# A helical minibinder against tRNA adenosine deaminase

The starting design was a 75-residue minibinder that laid two helices against tRNA adenosine deaminase from Streptosporangiales.

Starting binder: SDEEKEEIIDERRSLTRQRNELKKEYRKALKKGEDADEIKEELNEVISKLKIVMSRYDDNKEEFEKYLARKAKQQ

Target: MSIFSAVFCRAADAWTGAETELDDATTIDDVADVMRDACGAAAEGTMVLVMEADDEWFAIVRVDDHSDPRVFLSDVRVVHENPVAALLLDSGEIDAPEEGEGSGQKPYPQPGGDFRLLDDLGTPASDLVSLTTSEGLLPGDVLADVAERAGFGDPLEALRL

In silico complex, binder last:
Amino acid sequence: MSIFSAVFCRAADAWTGAETELDDATTIDDVADVMRDACGAAAEGTMVLVMEADDEWFAIVRVDDHSDPRVFLSDVRVVHENPVAALLLDSGEIDAPEEGEGSGQKPYPQPGGDFRLLDDLGTPASDLVSLTTSEGLLPGDVLADVAERAGFGDPLEALRL
Amino acid sequence: SDEEKEEIIDERRSLTRQRNELKKEYRKALKKGEDADEIKEELNEVISKLKIVMSRYDDNKEEFEKYLARKAKQQ
């Protein structure tokens, strides 16, 4: 399974983005370090990392300055099948599902983490959950909507091409 | 038809996977200083196909949303 990951950095009311690699990350703090390194001087502001796995699931990590990382995973069941998704458990914000739940293709995603991490970026918790659990939306479409609401829709589209 | 919709969704996912794999291979080749022209050419072909599939999906988005909702209820 191939994962697209990119960091978006907000400075002076503008977003910039760059693709990143999480191959060497083993903890959520390693992910935060990758984000800060990618953002450089903009790391004193808001940083948002997105992950998209073959249009099957997505995750979002947010860091504001030196704050603890906040995480959202669209379907917690993937932690049993994907080590990058399992890394997000290290945040302490996601309850691992019971063993065996991730082995089936259940019809509804089971989101986990901090549902409020995009409240001030245009996607209130109720919308984030609704978009994620909507049976008619694919992960790539949800990320595009979330990015557009937050203001990094154009940088995200450019990196996905 | 539902079969046609499933084919489009499957193609979208397959092309997304190919794009992600080729982007990773392209970046690795550049870091090593290797010739990446063939990888870039293949990546551009995959991106072109993905744009077409996404356009077909977006043009009929409501029908795809209904199909996905029906499929989820059957499982």

Helix 1 of the binder presented a row of arginines and lysines to acidic target residues, including E19, D23, D54 and D55. Helix 2 rested against the target's terminal L161 and its loop from E135 to L138.

All structures and binding effects described here were predicted by computation, and none was measured in a laboratory. Each mutant was made from the best design so far, called the template, and compared with it. Residues belong to the binder unless assigned to the target.

## The basic face of helix 1 and nearby packing sites

The first mutant combined R13->E and K23->R. R13 had donated a hydrogen bond to the backbone of target D55, while K23 had formed a salt bridge with target E19 and a hydrogen bond to the backbone of target L159. The mutant was inferior by the score, and no reliable binding arrangement emerged. Glutamate may have been repelled by the target's aspartates, although the bulkier arginine could also have contributed.

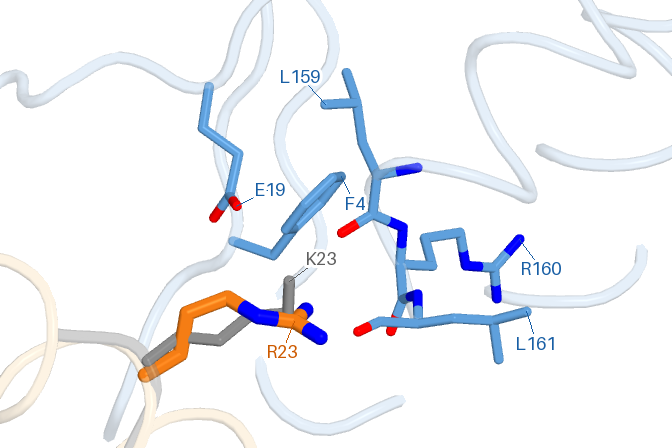
K23->R overlaid on the template's pose, with the old side chain in gray, the new one in orange, and target residues including E19 and L159 in blue. The close-ups each come from a single predicted structure, whose polar contacts are dashed; some don't hold up in repeat predictions, and the text doesn't count them.

R12->M and K23->F were tried next. R12 had bridged target D55 and D141 and lain against target L138, and K23 had linked target E19 and L159. By the score, this pair was inferior, and its placement was uncertain. Neither hydrophobic replacement could form a salt bridge, which probably made helix 1 a poorer match for the acidic surface.

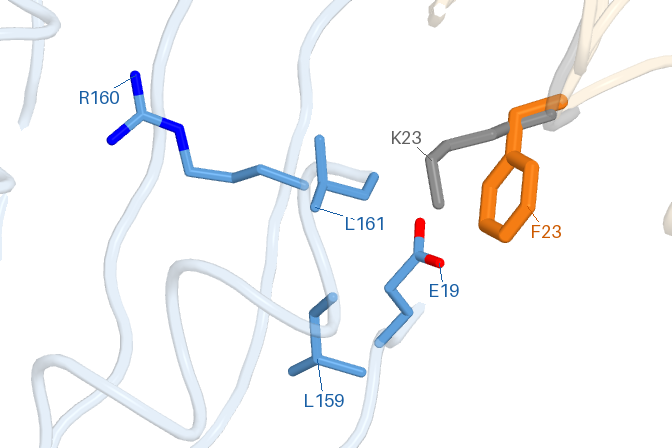
K23->F, overlaid on the template's pose, near target E19 and L159.

Another mutant joined K23->Y, at the same site beside target E19, to I47->D, which replaced a helix 2 contact with target L161. It proved inferior to the template and had no dependable pose. Tyrosine lacks lysine's charge, and aspartate is costly to bury against leucine, so either substitution could have been responsible.

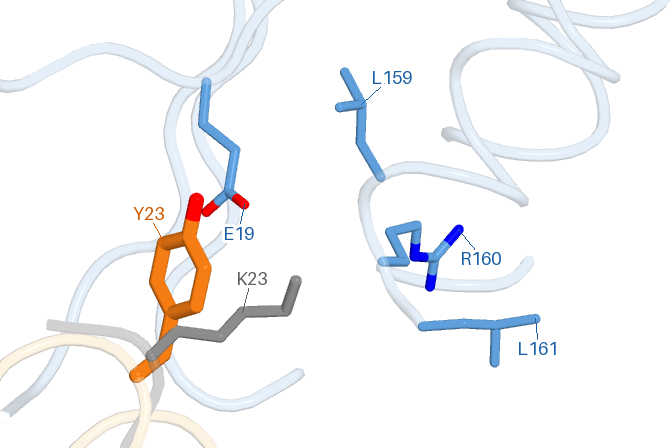
K23->Y, superimposed on the template, beside target E19, L159 and L161.

R17->N was paired with E21->Y. R17 had formed salt bridges with target D54 and E56, whereas binder E21 had only grazed target S2. The result was inferior by the score. With the new contacts unresolved, the loss of the arginine could not be separated from the addition of a bulky ring.

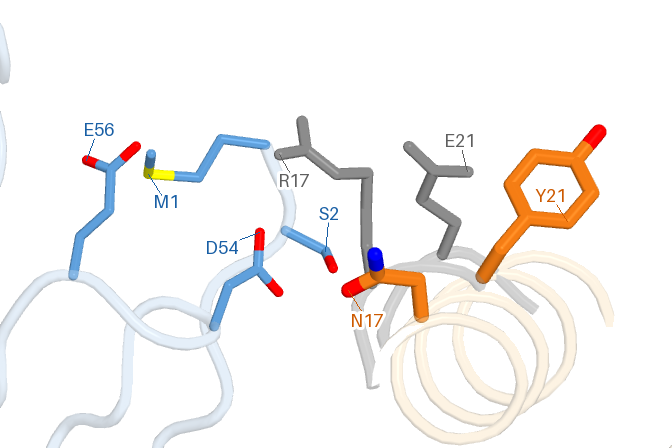
R17->N and E21->Y with target S2, D54 and E56.

The substitutions R17->K and K23->R exchanged the basic side chains facing target D54 and E56 at one site and target E19 and L159 at the other. This mutant was inferior and could not be placed reliably. Since charge was conserved, side-chain length or hydrogen-bond geometry probably mattered at one or both positions.

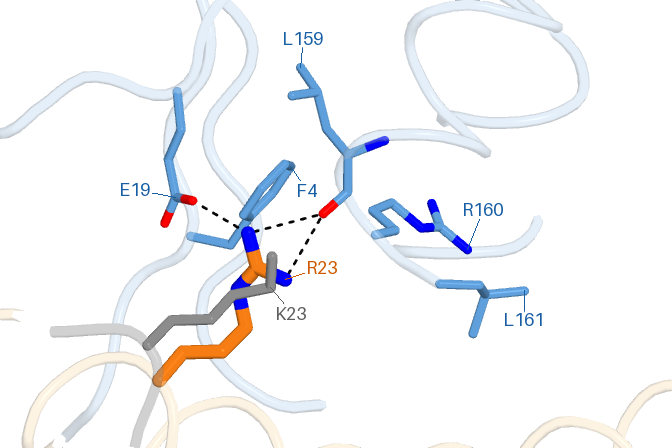
K23->R among target F4, E19 and L159.

N20->Y and L68->A altered both helices. N20 had rested on target S2 and F4, and L68 on target G136 and L138. The score marked the combination as inferior, and its position on the target was unclear. Tyrosine may have crowded the first site, or alanine may have left too little hydrophobic surface at the second.

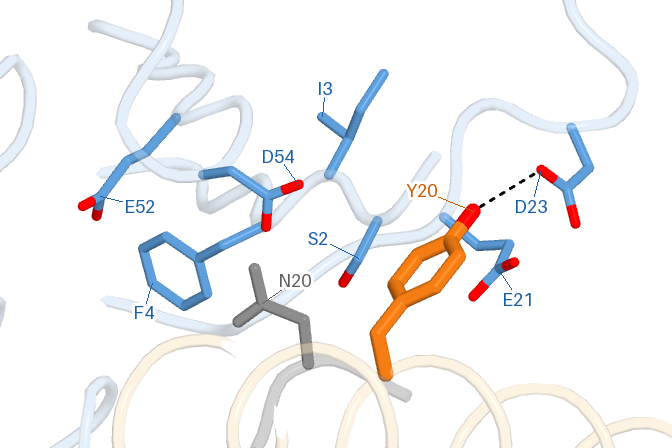
N20->Y with target S2, I3, F4 and neighboring acidic residues.

With R17->Q and K23->Q, neutral amides replaced the salt-bridge partners of target D54, E56 and E19. The mutant came out inferior, without a well-defined complex. Glutamine can donate hydrogen bonds but cannot balance a carboxylate's charge, which may have mattered at one of these sites or both.

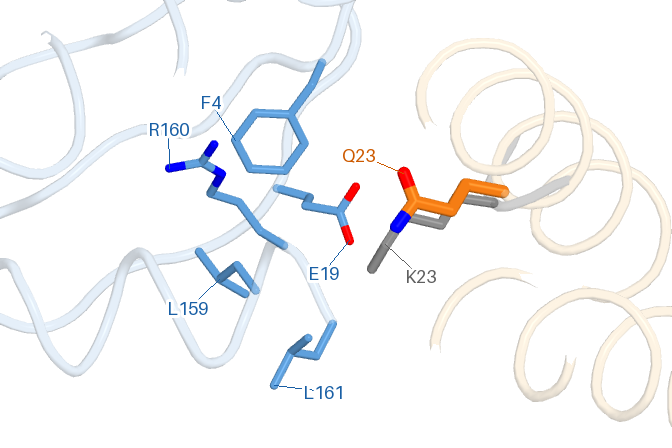
K23->Q, laid onto the template's pose, near target E19 and L159.

R19->N was combined with L68->I. R19 had paired with target E52 and, despite their like charges, lain against target R160 and hydrogen-bonded to its backbone. L68 had covered target G136 and L138. This design was inferior by the score and yielded no trustworthy contacts. Asparagine was perhaps too short to stand in for arginine, and isoleucine's branching near the backbone may have fitted the loop less well.

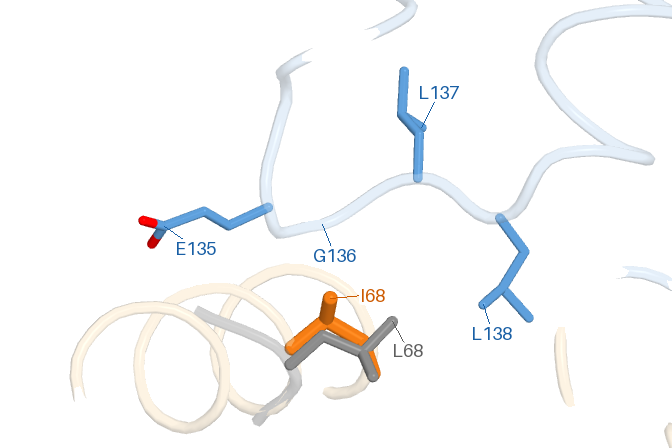
L68->I, overlaid on the template's pose, beside the target loop from E135 to L138.

R13->I and R17->M put hydrophobic side chains where arginines had engaged the backbone of target D55 and the side chains of target D54 and E56. The pair was inferior to the template, with an uncertain binding mode. Nonpolar groups may have shielded the target's carboxylates from water without offering hydrogen bonds in return.

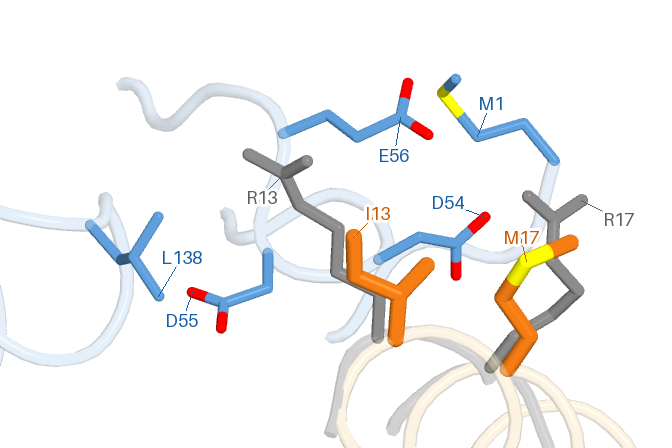
R13->I and R17->M, superimposed on the template, facing target D54, D55 and E56.

R13->T came with K24->L, replacing the hydrogen-bond donor to target D55 and the salt-bridge partner of target D23. An inferior score followed, and the pose was unresolved. The removal of two positive charges facing an acidic surface was a plausible cause.

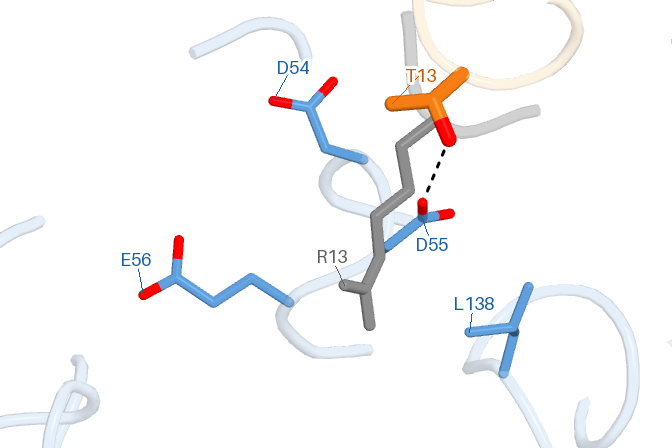
R13->T near target D54, D55 and L138.

## Helix 2 and the target loop around G136

Y57->E and A69->E both lay on helix 2, where Y57 had leaned on target L138 and A69 had just brushed target E135. By the score the mutant was inferior, and it found no convincing placement. Likely liabilities were the loss of the aromatic ring and the added negative charge near target E135 and D141.

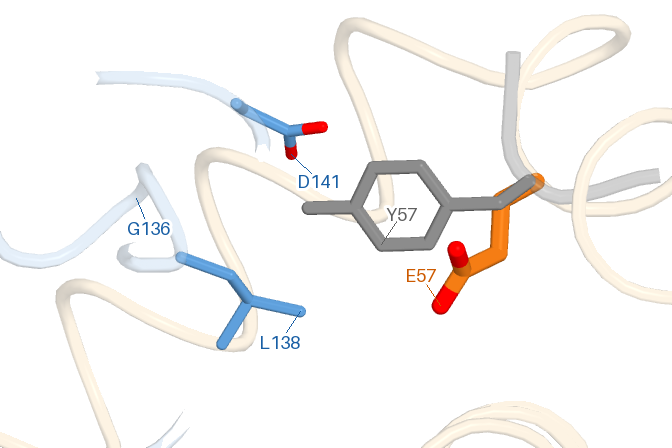
Y57->E, laid onto the template's pose, with target G136, L138 and D141.

E21->K and E65->Q replaced two binder glutamates, the first in marginal contact with target S2 and the second against target G136. This mutant was superior by the score and became the template. K21 still only grazed target S2, but Q65 touched both target G136 and L137. Elsewhere, Y57 gained contact with target D141, and binder D58 no longer sat close to that like charge. A more positive binder probably suited the acidic target, although neither substitution was tested alone.

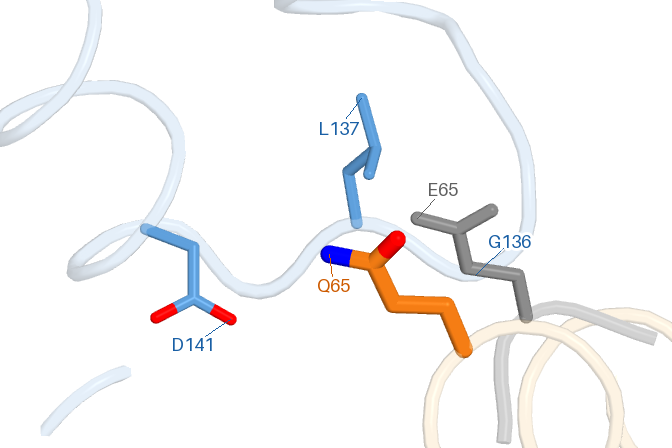
E65->Q with target G136, L137 and D141.

On this template, A69->R and K73->R changed two residues facing target E135, which A69 had rested against and K73 had scarcely reached. The mutant was about level with the template by the score and was not kept. R69 preserved the contact, and R73 formed a salt bridge with target E135. An ion pair so near the binder's end may have been too exposed to water to add much.

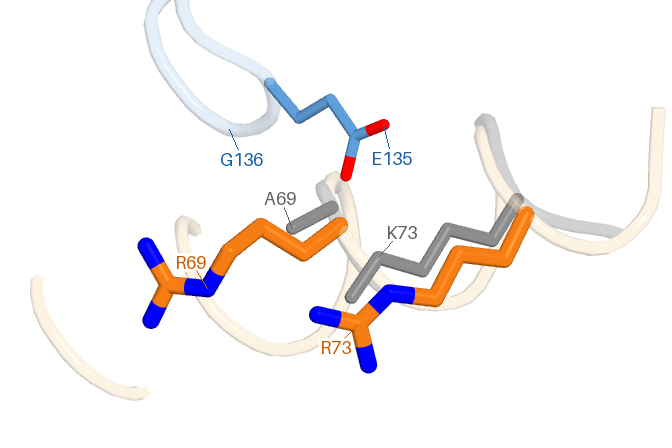
A69->R and K73->R beside target E135 and G136.

## The contacts around target D141 and L161

R12->H was tested with K23->R. R12 had paired with target D55 and D141 while touching target L138, and K23 had engaged target E19 and the backbone of target L159. The mutant was far inferior by the score and lacked a reliable pose. Histidine, shorter and mostly uncharged, may have been a poor partner for the aspartates. K23->R had now appeared in three inferior mutants, which cast suspicion on it without isolating its effect.

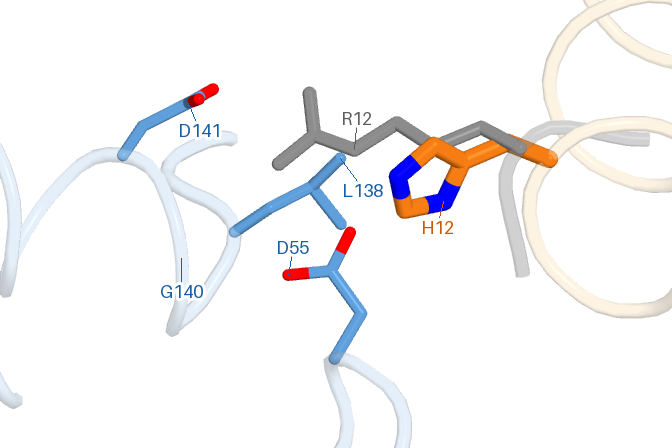
R12->H, overlaid on the template's pose, near target D55, L138 and D141.

The next mutant carried R13->Y and Y57->F. In the template, R13 had only skimmed target D54, D55 and L138, while Y57 had lain against target L138 and D141 and hydrogen-bonded to the latter. This combination scored as far inferior, and its contacts could not be assigned. Phenylalanine lacks the hydroxyl for that hydrogen bond, but the loss of charge at position 13 was also a credible cause.

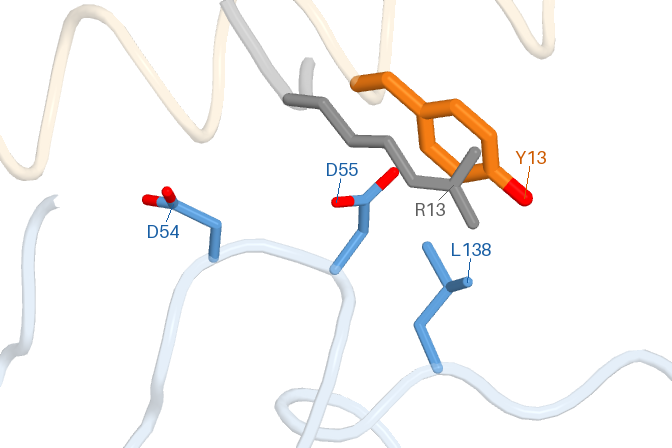
R13->Y with target D54, D55 and L138.

L50->M and K51->F changed neighbors on helix 2. L50 had made no consistent contact with the target, and K51 had lain against target L161. The score placed the mutant as far inferior, with no settled pose. The known contacts did not explain this, since phenylalanine can ordinarily pack well against leucine.

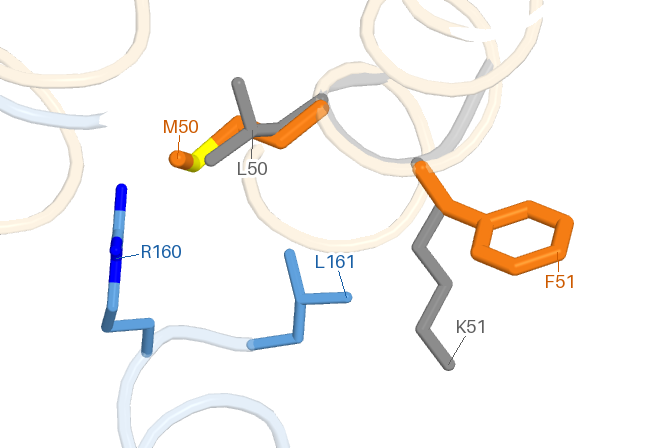
L50->M and K51->F, superimposed on the template, near target R160 and L161.

## Helix 1 and the acidic patches at target D54 and E21

R17->A was combined with R27->K. R17 had formed salt bridges with target D54 and E56, and R27 with target E19 and E21. By the score this mutant was far superior, and it became the template.

Both new residues made only glancing contacts, A17 with target S2 and K27 with target E19 and E21. Other arginines changed partners, however. R13 gained a salt bridge with target D55, and R19 left its packing against target R160 to pair with target E19 and hydrogen-bond to the backbone of target L159. R12 lost its contacts with target L138 and D141.

The smaller side chains may have let helix 1 settle into a better arrangement, perhaps helped by alanine's preference for helices. The salt bridges of R17 were evidently dispensable in this setting. The earlier mutants with asparagine, lysine, glutamine or methionine there had different accompanying substitutions and a different template, so their results could not be blamed on the loss of R17 alone.

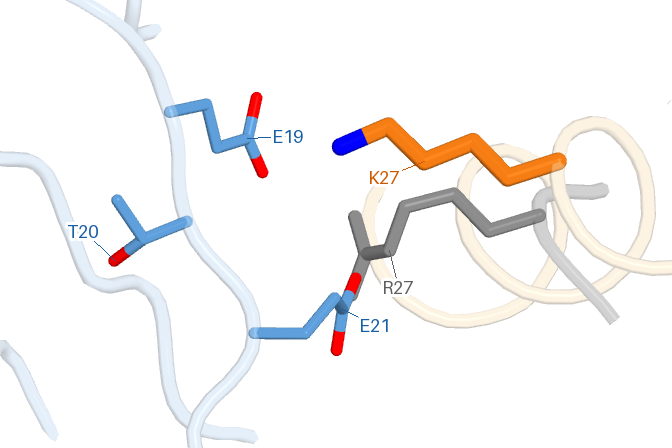
R27->K beside target E19, T20 and E21.

## The interface as a whole

The best design carried R17->A, E21->K, R27->K and E65->Q. It was far superior to the starting design by the score, and its interface was predicted with confidence.

Final binder: SDEEKEEIIDERRSLTAQRNKLKKEYKKALKKGEDADEIKEELNEVISKLKIVMSRYDDNKEEFQKYLARKAKQQ

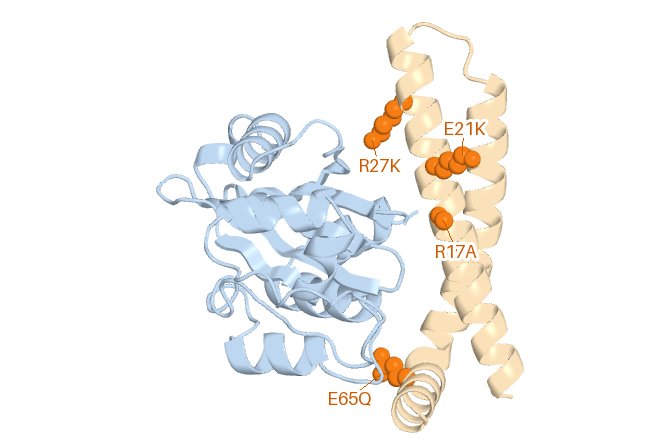
The final complex, with the target in pale blue, the binder in pale orange, and the side chains that differ from the start as orange spheres.

On helix 1, the predictions favored well-placed positive charges: R12 and R13 at target D55, R19 and K23 at target E19, and K24 at target D23. R19 also lay against target F4 and L161, and the small amide of N20 hydrogen-bonded to target S2. Every mutant that replaced R13 or K23 was inferior, although each carried a second substitution. Alanine at 17 and lysine at 27 were together preferred to two arginines.

On helix 2, the favored design surrounded target L161 with I47, M54 and K51, whose long side chain offers nonpolar surface. It presented a tyrosine at 57 to target D141, and met the target loop from E135 to L138 with the neutral Q65 and the hydrophobic L68 and A72.

The predictions argued against adding acidic residues to the binding face, putting aromatic rings in place of its polar contacts, and assuming that lysine and arginine are interchangeable. They favored a basic helix that fitted the target's acidic patches, supported by a mostly uncharged packing surface, and gave no automatic reward for an extra salt bridge.